The target was an SCO family protein from a Vulcanimicrobiota bacterium.

Target sequence: MSIYRSLPRCVALLGVLAIAACARTAPKLYGTVLQPISPAPPLTAIDQNGVPFSLARERGRVLALYFGFTHCKDICPQTLAKLGAARAKSRLGSRVAILFVSVDPARDTPAALRAFFARVGVRAVGVTGTLAQMKAIWSAYGVDVQATRTDVGHSDFVYFIGPRGNLRIVGGDDMSIAQLASDMRGLAR

Starting minibinder sequence: DEEESEREEFKEQYILFRQIFGAFKKRYKRKLKKNGGKKLSKSARKRYKRMKQQYEQMKQEYEEMVQ

Folding the sequences together gives this model.
Amino acid sequence: MSIYRSLPRCVALLGVLAIAACARTAPKLYGTVLQPISPAPPLTAIDQNGVPFSLARERGRVLALYFGFTHCKDICPQTLAKLGAARAKSRLGSRVAILFVSVDPARDTPAALRAFFARVGVRAVGVTGTLAQMKAIWSAYGVDVQATRTDVGHSDFVYFIGPRGNLRIVGGDDMSIAQLASDMRGLAR
Amino acid sequence: DEEESEREEFKEQYILFRQIFGAFKKRYKRKLKKNGGKKLSKSARKRYKRMKQQYEQMKQEYEEMVQ
């Protein structure tokens, strides 16, 4: 009788399933992970349609924050286009929102932001407001606006906020579209 | 009241800024290593210097506050 010879195959199949389940690892994040995890600083302002904006409006989404201005000729449109491409590659659709946070609110009116997004060809949320509102945001995220404007340089950071509203990752210009997309997928889980 | 609330707000701002600066410093050093130890662009060096100065000023204020 070969009944006991069949048990090794059944045990092996169960062992394979258990090994497969145990082989799953946490997704790799390519950006710089912030620890401990803490709530993202508020973004109390208005959007590109003049509607009040806050991070609560974006709960459930991965947010990619980029600080720039519409009169920036090269790097800001390039960064937005790159983030748009990464969102497309991630296949997450509306689960990723791209937030363009103004460092020049006097010129970055809601209409100027809409025109800018249309020129770049990216679906994004513009974040602008009074100078006081925007200064509070810049300070909280460590953005040096005056040096950015006079130096033509500005933050090369992309800040990633997870679906629960926590600041998770700092990325930058050295990340590929594939790496950005991978991080978007990792944070969406 | 107001003074205690402002102290707590500053402590929270410092703690978060410390994390942001730590991330920027790590990224800056990786770029420097990939560049064979050669200086990064003038604008990259200026941004790092300004951010480091802001961090050190906030750190000093924090340490004085918690003594």
């Amino acid at each position: 009788m070969s009944i006991y010879r069949s048990l090794p195959r059944c045990v092996a199949l169960l062992g394979v399933l258990a090994i497969a389940a145990c082989a799953r690892t946490a997704p790799k994040l390519y950006g710089t992970v912030l620890q401990p995890i803490s709530p993202a600083p508020p973004l109390t302002a208005i959007d590109q349609n003049g509607v009040p904006f806050s991070l609560a409006r974006e709960r459930g989404r991965v947010l990619a924050l980029y600080f720039g201005f519409t009169h920036c000729k090269d790097i800001c449109p390039q960064t937005l286009a790159k983030l748009g491409a990464a969102r497309a590659k991630s296949r997450l659709g509306s689960r990723v929102a791209i937030l363009f946070v103004s460092v020049d609110p006097a010129r970055d009116t809601p209409a100027a932001l809409r025109a800018f997004f249309a020129r770049v060809g990216v679906r994004a949320v513009g974040v602008t407001g009074t100078l006081a509102q925007m200064k509070a945001i810049w300070s909280a995220y460590g953005v040096d606006v005056q040096a950015t404007r006079t130096d033509v340089g500005h933050s090369d950071f992309v800040y990633f906020i997870g679906p629960r509203g926590n600041l998770r990752i700092v990325g930058g210009d050295d990340m590929s579209i594939a790496q950005l997309a991978s991080d978007m997928r990792g944070l969406a889980r | 009241d107001e003074e205690e609330s402002e102290r707590e707000e500053f402590k929270e701002q410092y703690i978060l800024f410390r994390q942001i600066f730590g991330a920027f410093k790590k990224r800056y050093k990786r770029k420097l290593k990939k560049n064979g130890g050669k200086k990064l662009s003038k604008s990259a060096r200026k941004r790092y210097k300004r951010m480091k100065q802001q961090y050190e000023q906030m750190k000093q204020e924090y340490e004085e506050m918690v003594q």

All structures and binding outcomes here were computed, and none was measured in an experiment.

## Trial 1

Gln19Phe/Arg47His/Arg50Tyr/Met51Ser was predicted to diminish binding. In the starting design, which remained the parent, Gln19 hydrogen-bonded to the backbone of target Gln35, while Arg47 and Arg50 formed salt bridges with target Asp156 and Asp144. Met51 only grazed the target. The variant had no reliable docked pose. Losing the hydrogen bond and charge pairs was a plausible cause, though no single change could be blamed.

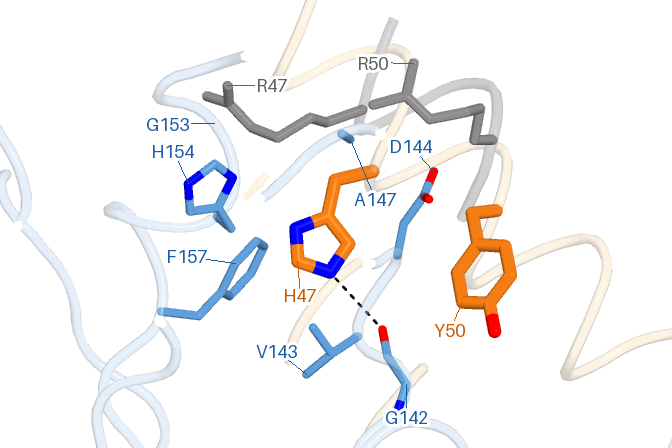
Arg47His and Arg50Tyr near target Asp144, His154 and Phe157, with old side chains gray, new ones orange and target residues blue. The close-ups each come from a single predicted structure, whose polar contacts are dashed; the description keeps to bonds found in a majority of the models.

## Trial 2

With Gln54Arg, computed binding went up. Gln54, on the binder's second helix, had made no lasting contact. Arginine lay against target Ser139 and hydrogen-bonded to both its side chain and backbone, probably helped by its greater reach. Binder Met51 also settled against target Gly142. This became the parent.

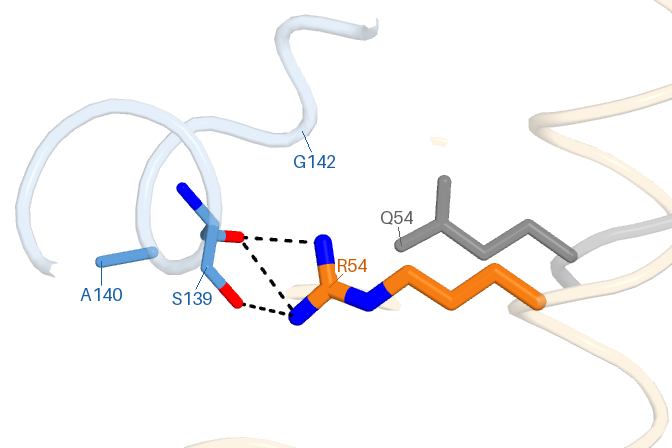
Gln54Arg with target Ser139, Ala140 and Gly142.

## Trial 3

Arg47Gln left predicted binding about level. The salt bridge to target Asp156 disappeared, and glutamine rested against target Asp144 instead. In this parent the bridge seemed dispensable, or the new contact made up for it. Arg47 stayed.

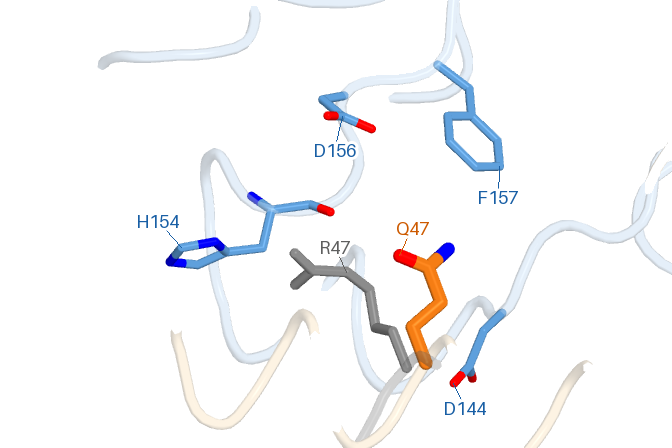
Arg47Gln with target Asp144, His154, Asp156 and Phe157.

## Trial 4

Ala23Asn was expected to reduce affinity sharply and was dropped. Ala23, on the first helix, had nestled against target Thr32 and Val170, whereas the variant could not be docked with confidence. A larger, polar amide probably fitted poorly in a spot suited to a methyl group.

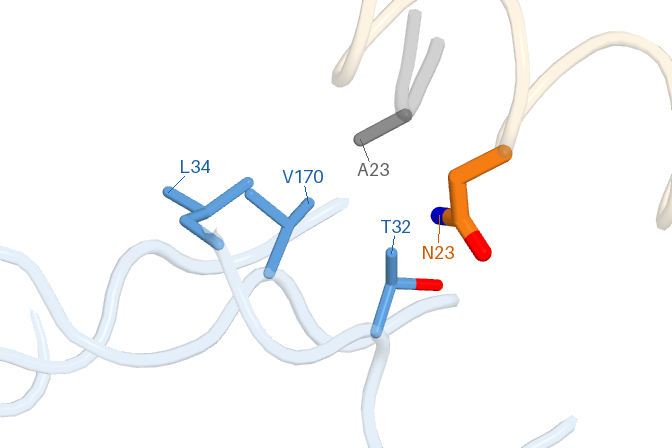
Ala23Asn with target Thr32, Leu34 and Val170.

## Trial 5

Phe24Gln/Arg30Lys was superior by the score and became the parent. Gln24 kept the contact that phenylalanine had made with target Phe157 and added hydrogen bonds to target Tyr159 and the Gly142 backbone. Binder position 30 gave up its salt bridge to target Asp174, and binder Lys31 lost one to Asp156. The amide's new bonds were the likeliest source of the gain, but neither change was tested alone.

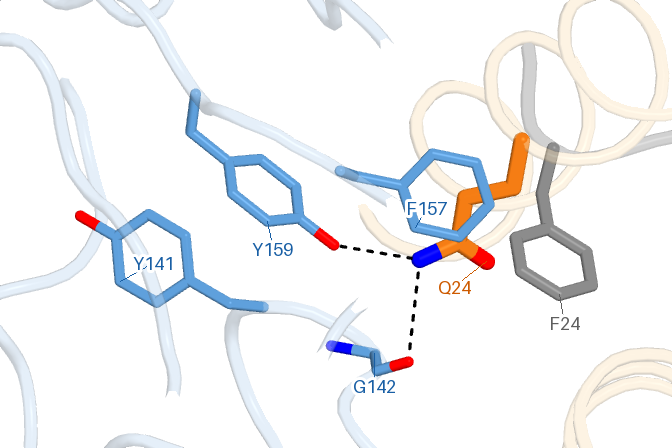
Phe24Gln with target Tyr141, Gly142, Phe157 and Tyr159.

## Trial 6

Computed binding went down with Leu16Pro, so leucine stayed. Leu16 had packed against target Pro41, while proline only brushed target Ser38, and neighboring binder Phe17 lost touch with target Gly142. Proline offers less hydrophobic reach and lacks the backbone NH that a helix needs, and either could have mattered.

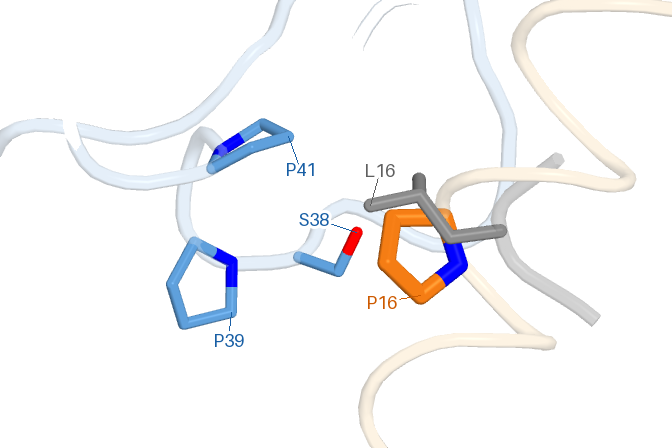
Leu16Pro with target Ser38, Pro39 and Pro41.

## Trial 7

Leu16Arg/Gln19Asn/Arg27Gln/Arg47Ile was far inferior by the score and was discarded. It put a charge where leucine had met target Pro41 and shortened the side chain that bonded to the target Gln35 backbone. It also removed the arginines paired with target Asp174 and Asp156. No dependable pose emerged, so the damage could not be traced to any one position.

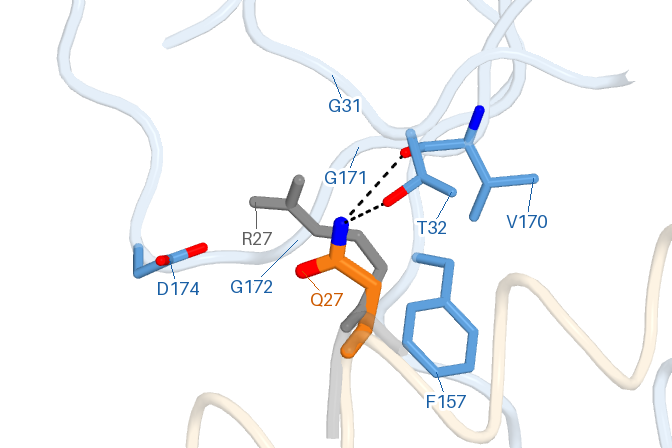
Arg27Gln with target Thr32, Phe157, Val170 and Asp174.

## Trial 8

Arg27His/Arg47Met made little difference to computed binding, and the parent was kept. His27 still lay on target Phe157, now also touching Gly172 and hydrogen-bonding to Asp173 in place of the Asp174 salt bridge. Met47 lost the bridge to target Asp156 and scarcely reached Asp144. Meanwhile binder Lys30 picked up target Asp174, which may have helped offset the losses.

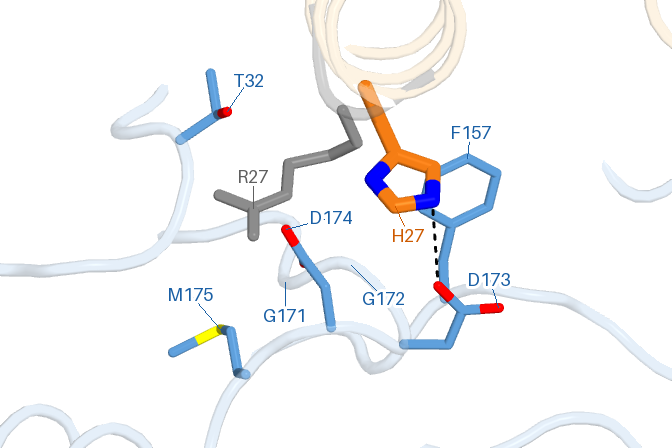
Arg27His with target Phe157, Gly172, Asp173 and Asp174.

## Trial 9

Arg50Phe was predicted to diminish binding and was not kept. Arg50 had touched target Asp144 and hydrogen-bonded to Gln146. The phenyl ring still touched Asp144 but could not make that bond, and binder Gln24 also lost its bond to the target Gly142 backbone. This polar, acidic patch appeared to prefer a positively charged hydrogen-bond donor.

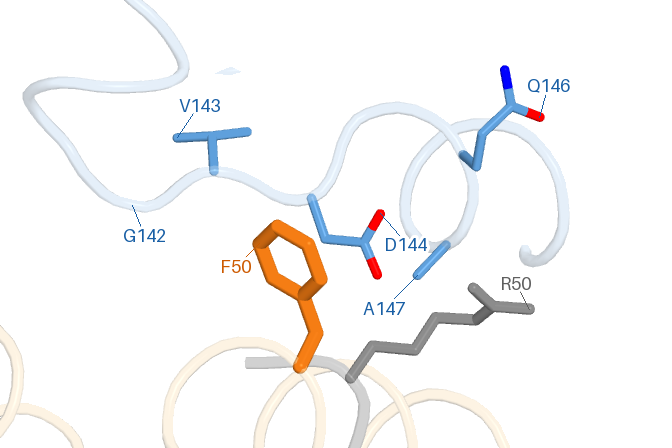
Arg50Phe with target Asp144 and Gln146.

## Trial 10

Ala44Arg was expected to enhance affinity. Alanine had made no steady contact from its place on the second helix, but arginine reached target Asp156 and Asp173 and formed salt bridges with both. Binder Met51 also shifted from target Phe157 to Gly142 and Asp144. Bringing a positive charge to these neighboring carboxylates probably explained the gain, and the variant became the parent.

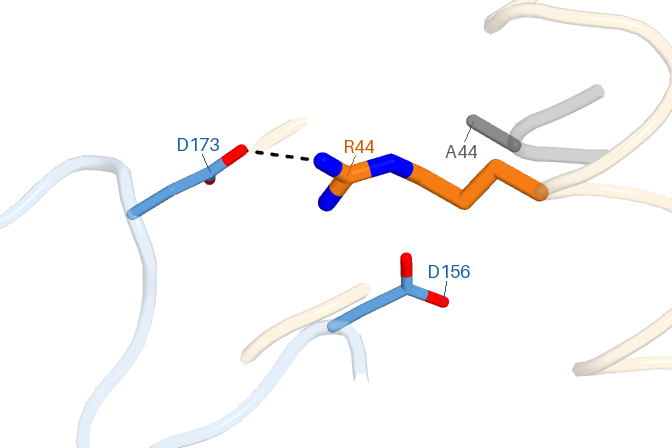
Ala44Arg with target Asp156 and Asp173.

## Trial 11

Computed binding fell steeply with Gln19Lys/Ala23Leu/Gln24Met/Arg27Met, and the set was dropped. Lys19 kept the bond to the target Gln35 backbone but not the one to Pro36, and Leu23 still touched target Thr32 and Val170. Met24 lost glutamine's hydrogen bonds, while Met27 lost arginine's hydrogen bonds and salt bridge.

The binder also shifted, pulling Leu16 off target Pro41 and Ile20 off target Tyr141 and Leu167. Extra bulk at position 23 may have displaced the helix, although the lost polar contacts could also have been responsible.

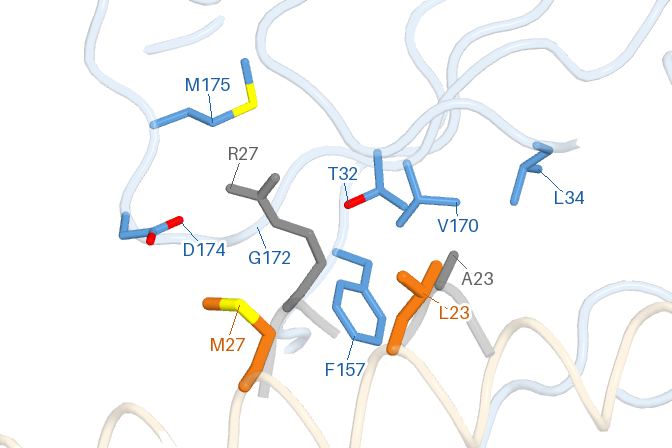
Arg27Met and Ala23Leu with target Thr32, Phe157, Val170 and Asp174.

## Trial 12

Arg47Gln, made this time in the parent carrying Arg44, was predicted to diminish binding greatly. Glutamine lost the salt bridge to target Asp156 and moved from Asp144 to Phe157. On the other helix, Gln24 lost its bond to the target Gly142 backbone, and Arg27 lost contact with target Phe157 and the Tyr30 backbone. The same change had been neutral in trial 3, so its effect apparently depended on the surrounding residues. The parent was unchanged.

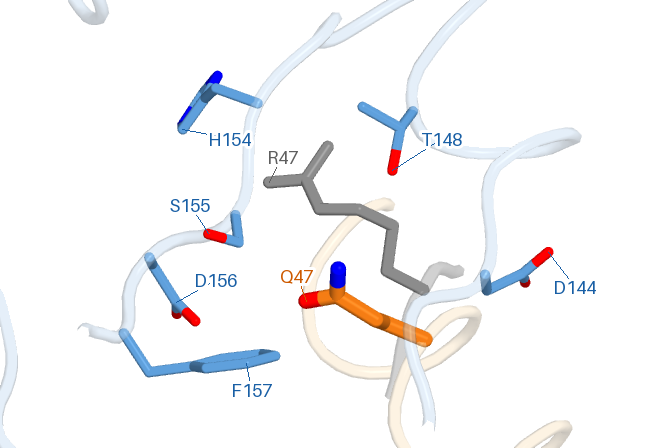
Arg47Gln with target Asp144, Asp156 and Phe157.

## Trial 13

Ser43Lys/Gln53Ala came out about even by the score and was not adopted. Lys43 turned a glancing contact with target Asp151 into a salt bridge, while position 53 stayed clear of the target. A bridge at the rim of an interface competes with water, which may be why this one brought no evident benefit.

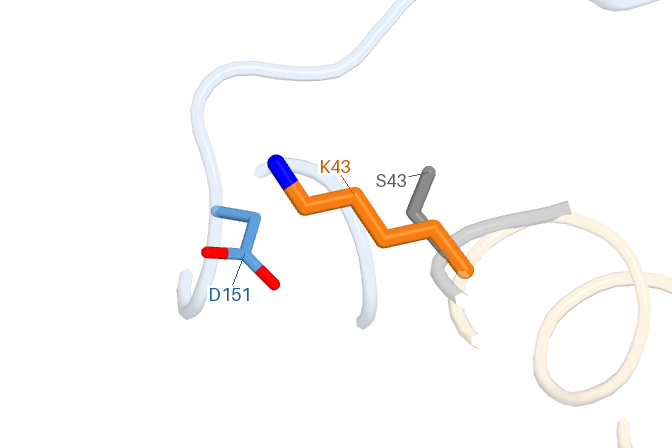
Ser43Lys with target Asp151.

## Trial 14

Arg27Asp/Arg47Gln/Lys49Glu/Met51Asn was predicted to boost binding and became the parent. Asn51 replaced methionine's packing against target Gly142 and Asp144 with a hydrogen bond to the Gly142 backbone, and binder Leu16 gained contact with target Leu167. Position 49 stayed off the interface.

The other changes looked unfavorable. Gln47 gave up the salt bridge to target Asp156. Asp27 stayed on target Phe157 but lost arginine's polar contacts and placed a negative charge beside target Asp174. The contacts did not fully explain the gain, and no single change could be credited.

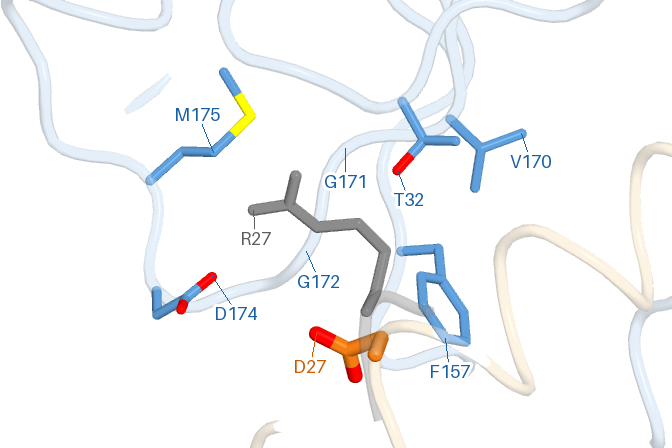
Arg27Asp with target Thr32, Phe157 and Asp174.

## Trial 15

Phe17Thr/Gln19Asp/Ala23His/Arg54Thr was expected to reduce affinity severely and was rejected. In the parent, Phe17 lay on target Gly142, Gln19 bonded to the Gln35 backbone, Ala23 fitted against Thr32 and Val170, and Arg54 held Ser139. With all four replaced, no credible pose was found. Crowding by His23 would fit the earlier results at that position, but the other changes could have contributed as much.

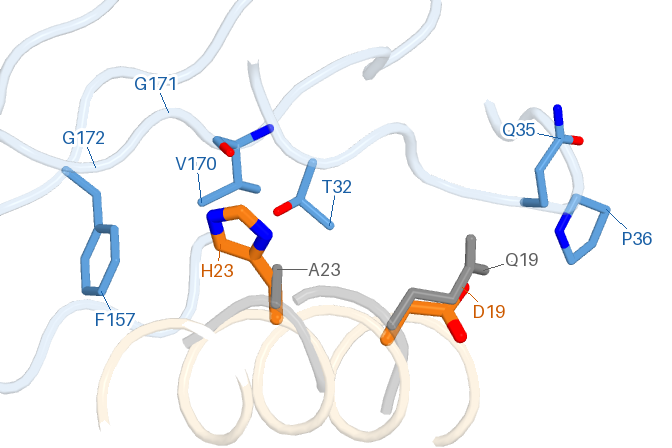
Gln19Asp and Ala23His, overlaid on the parent's pose, with target Thr32, Gln35, Pro36 and Val170.

## The resulting design

The best design came from trial 14 and carried Phe24Gln/Arg27Asp/Arg30Lys/Ala44Arg/Arg47Gln/Lys49Glu/Met51Asn/Gln54Arg. It was far superior to the start by the score, and its interface was predicted with confidence.

Final sequence: DEEESEREEFKEQYILFRQIFGAQKKDYKKKLKKNGGKKLSKSRRKQYERNKQRYEQMKQEYEEMVQ

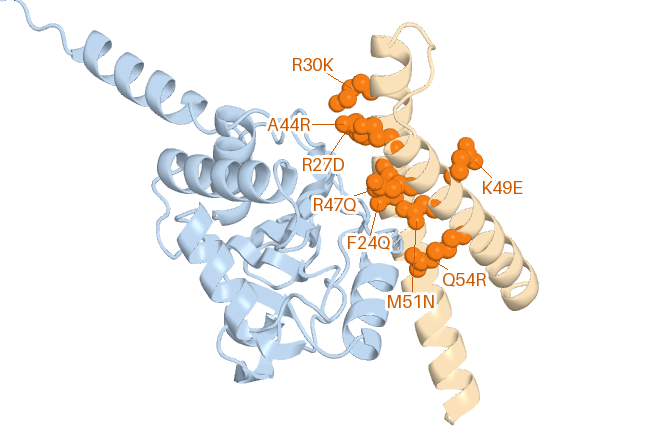
The final complex, with the target pale blue, the binder pale orange and side chains that differ from the start as orange spheres.

## What the predictions favored

On the first helix, the predictions favored hydrophobic Leu16 and Ile20 against target Pro41, Tyr141 and Leu167, with Phe17 over Gly142, although Ile20 was never varied. Position 23 did best as a small alanine against target Thr32 and Val170. Glutamine suited position 19, bonding to the target Gln35 backbone, and position 24, bonding to target Tyr159 and the Gly142 backbone.

On the second helix, arginine was favored at position 44 for target Asp156 and Asp173, at 50 for Asp144 and Gln146, and at 54 for Ser139. Each was supported by a single-change comparison. Asn51's bond to the target Gly142 backbone was less certain in value, as were the salt bridges from binder Lys30 and Lys31 to target Asp174 and Asp173.

The predictions argued against proline at binder position 16, larger side chains at 23 and an aromatic replacement for Arg50. Positions 27 and 47 could do without arginine in some combinations but were best judged together with their neighbors, and nothing showed that Asp27's like charge beside target Asp174 was worth copying on its own.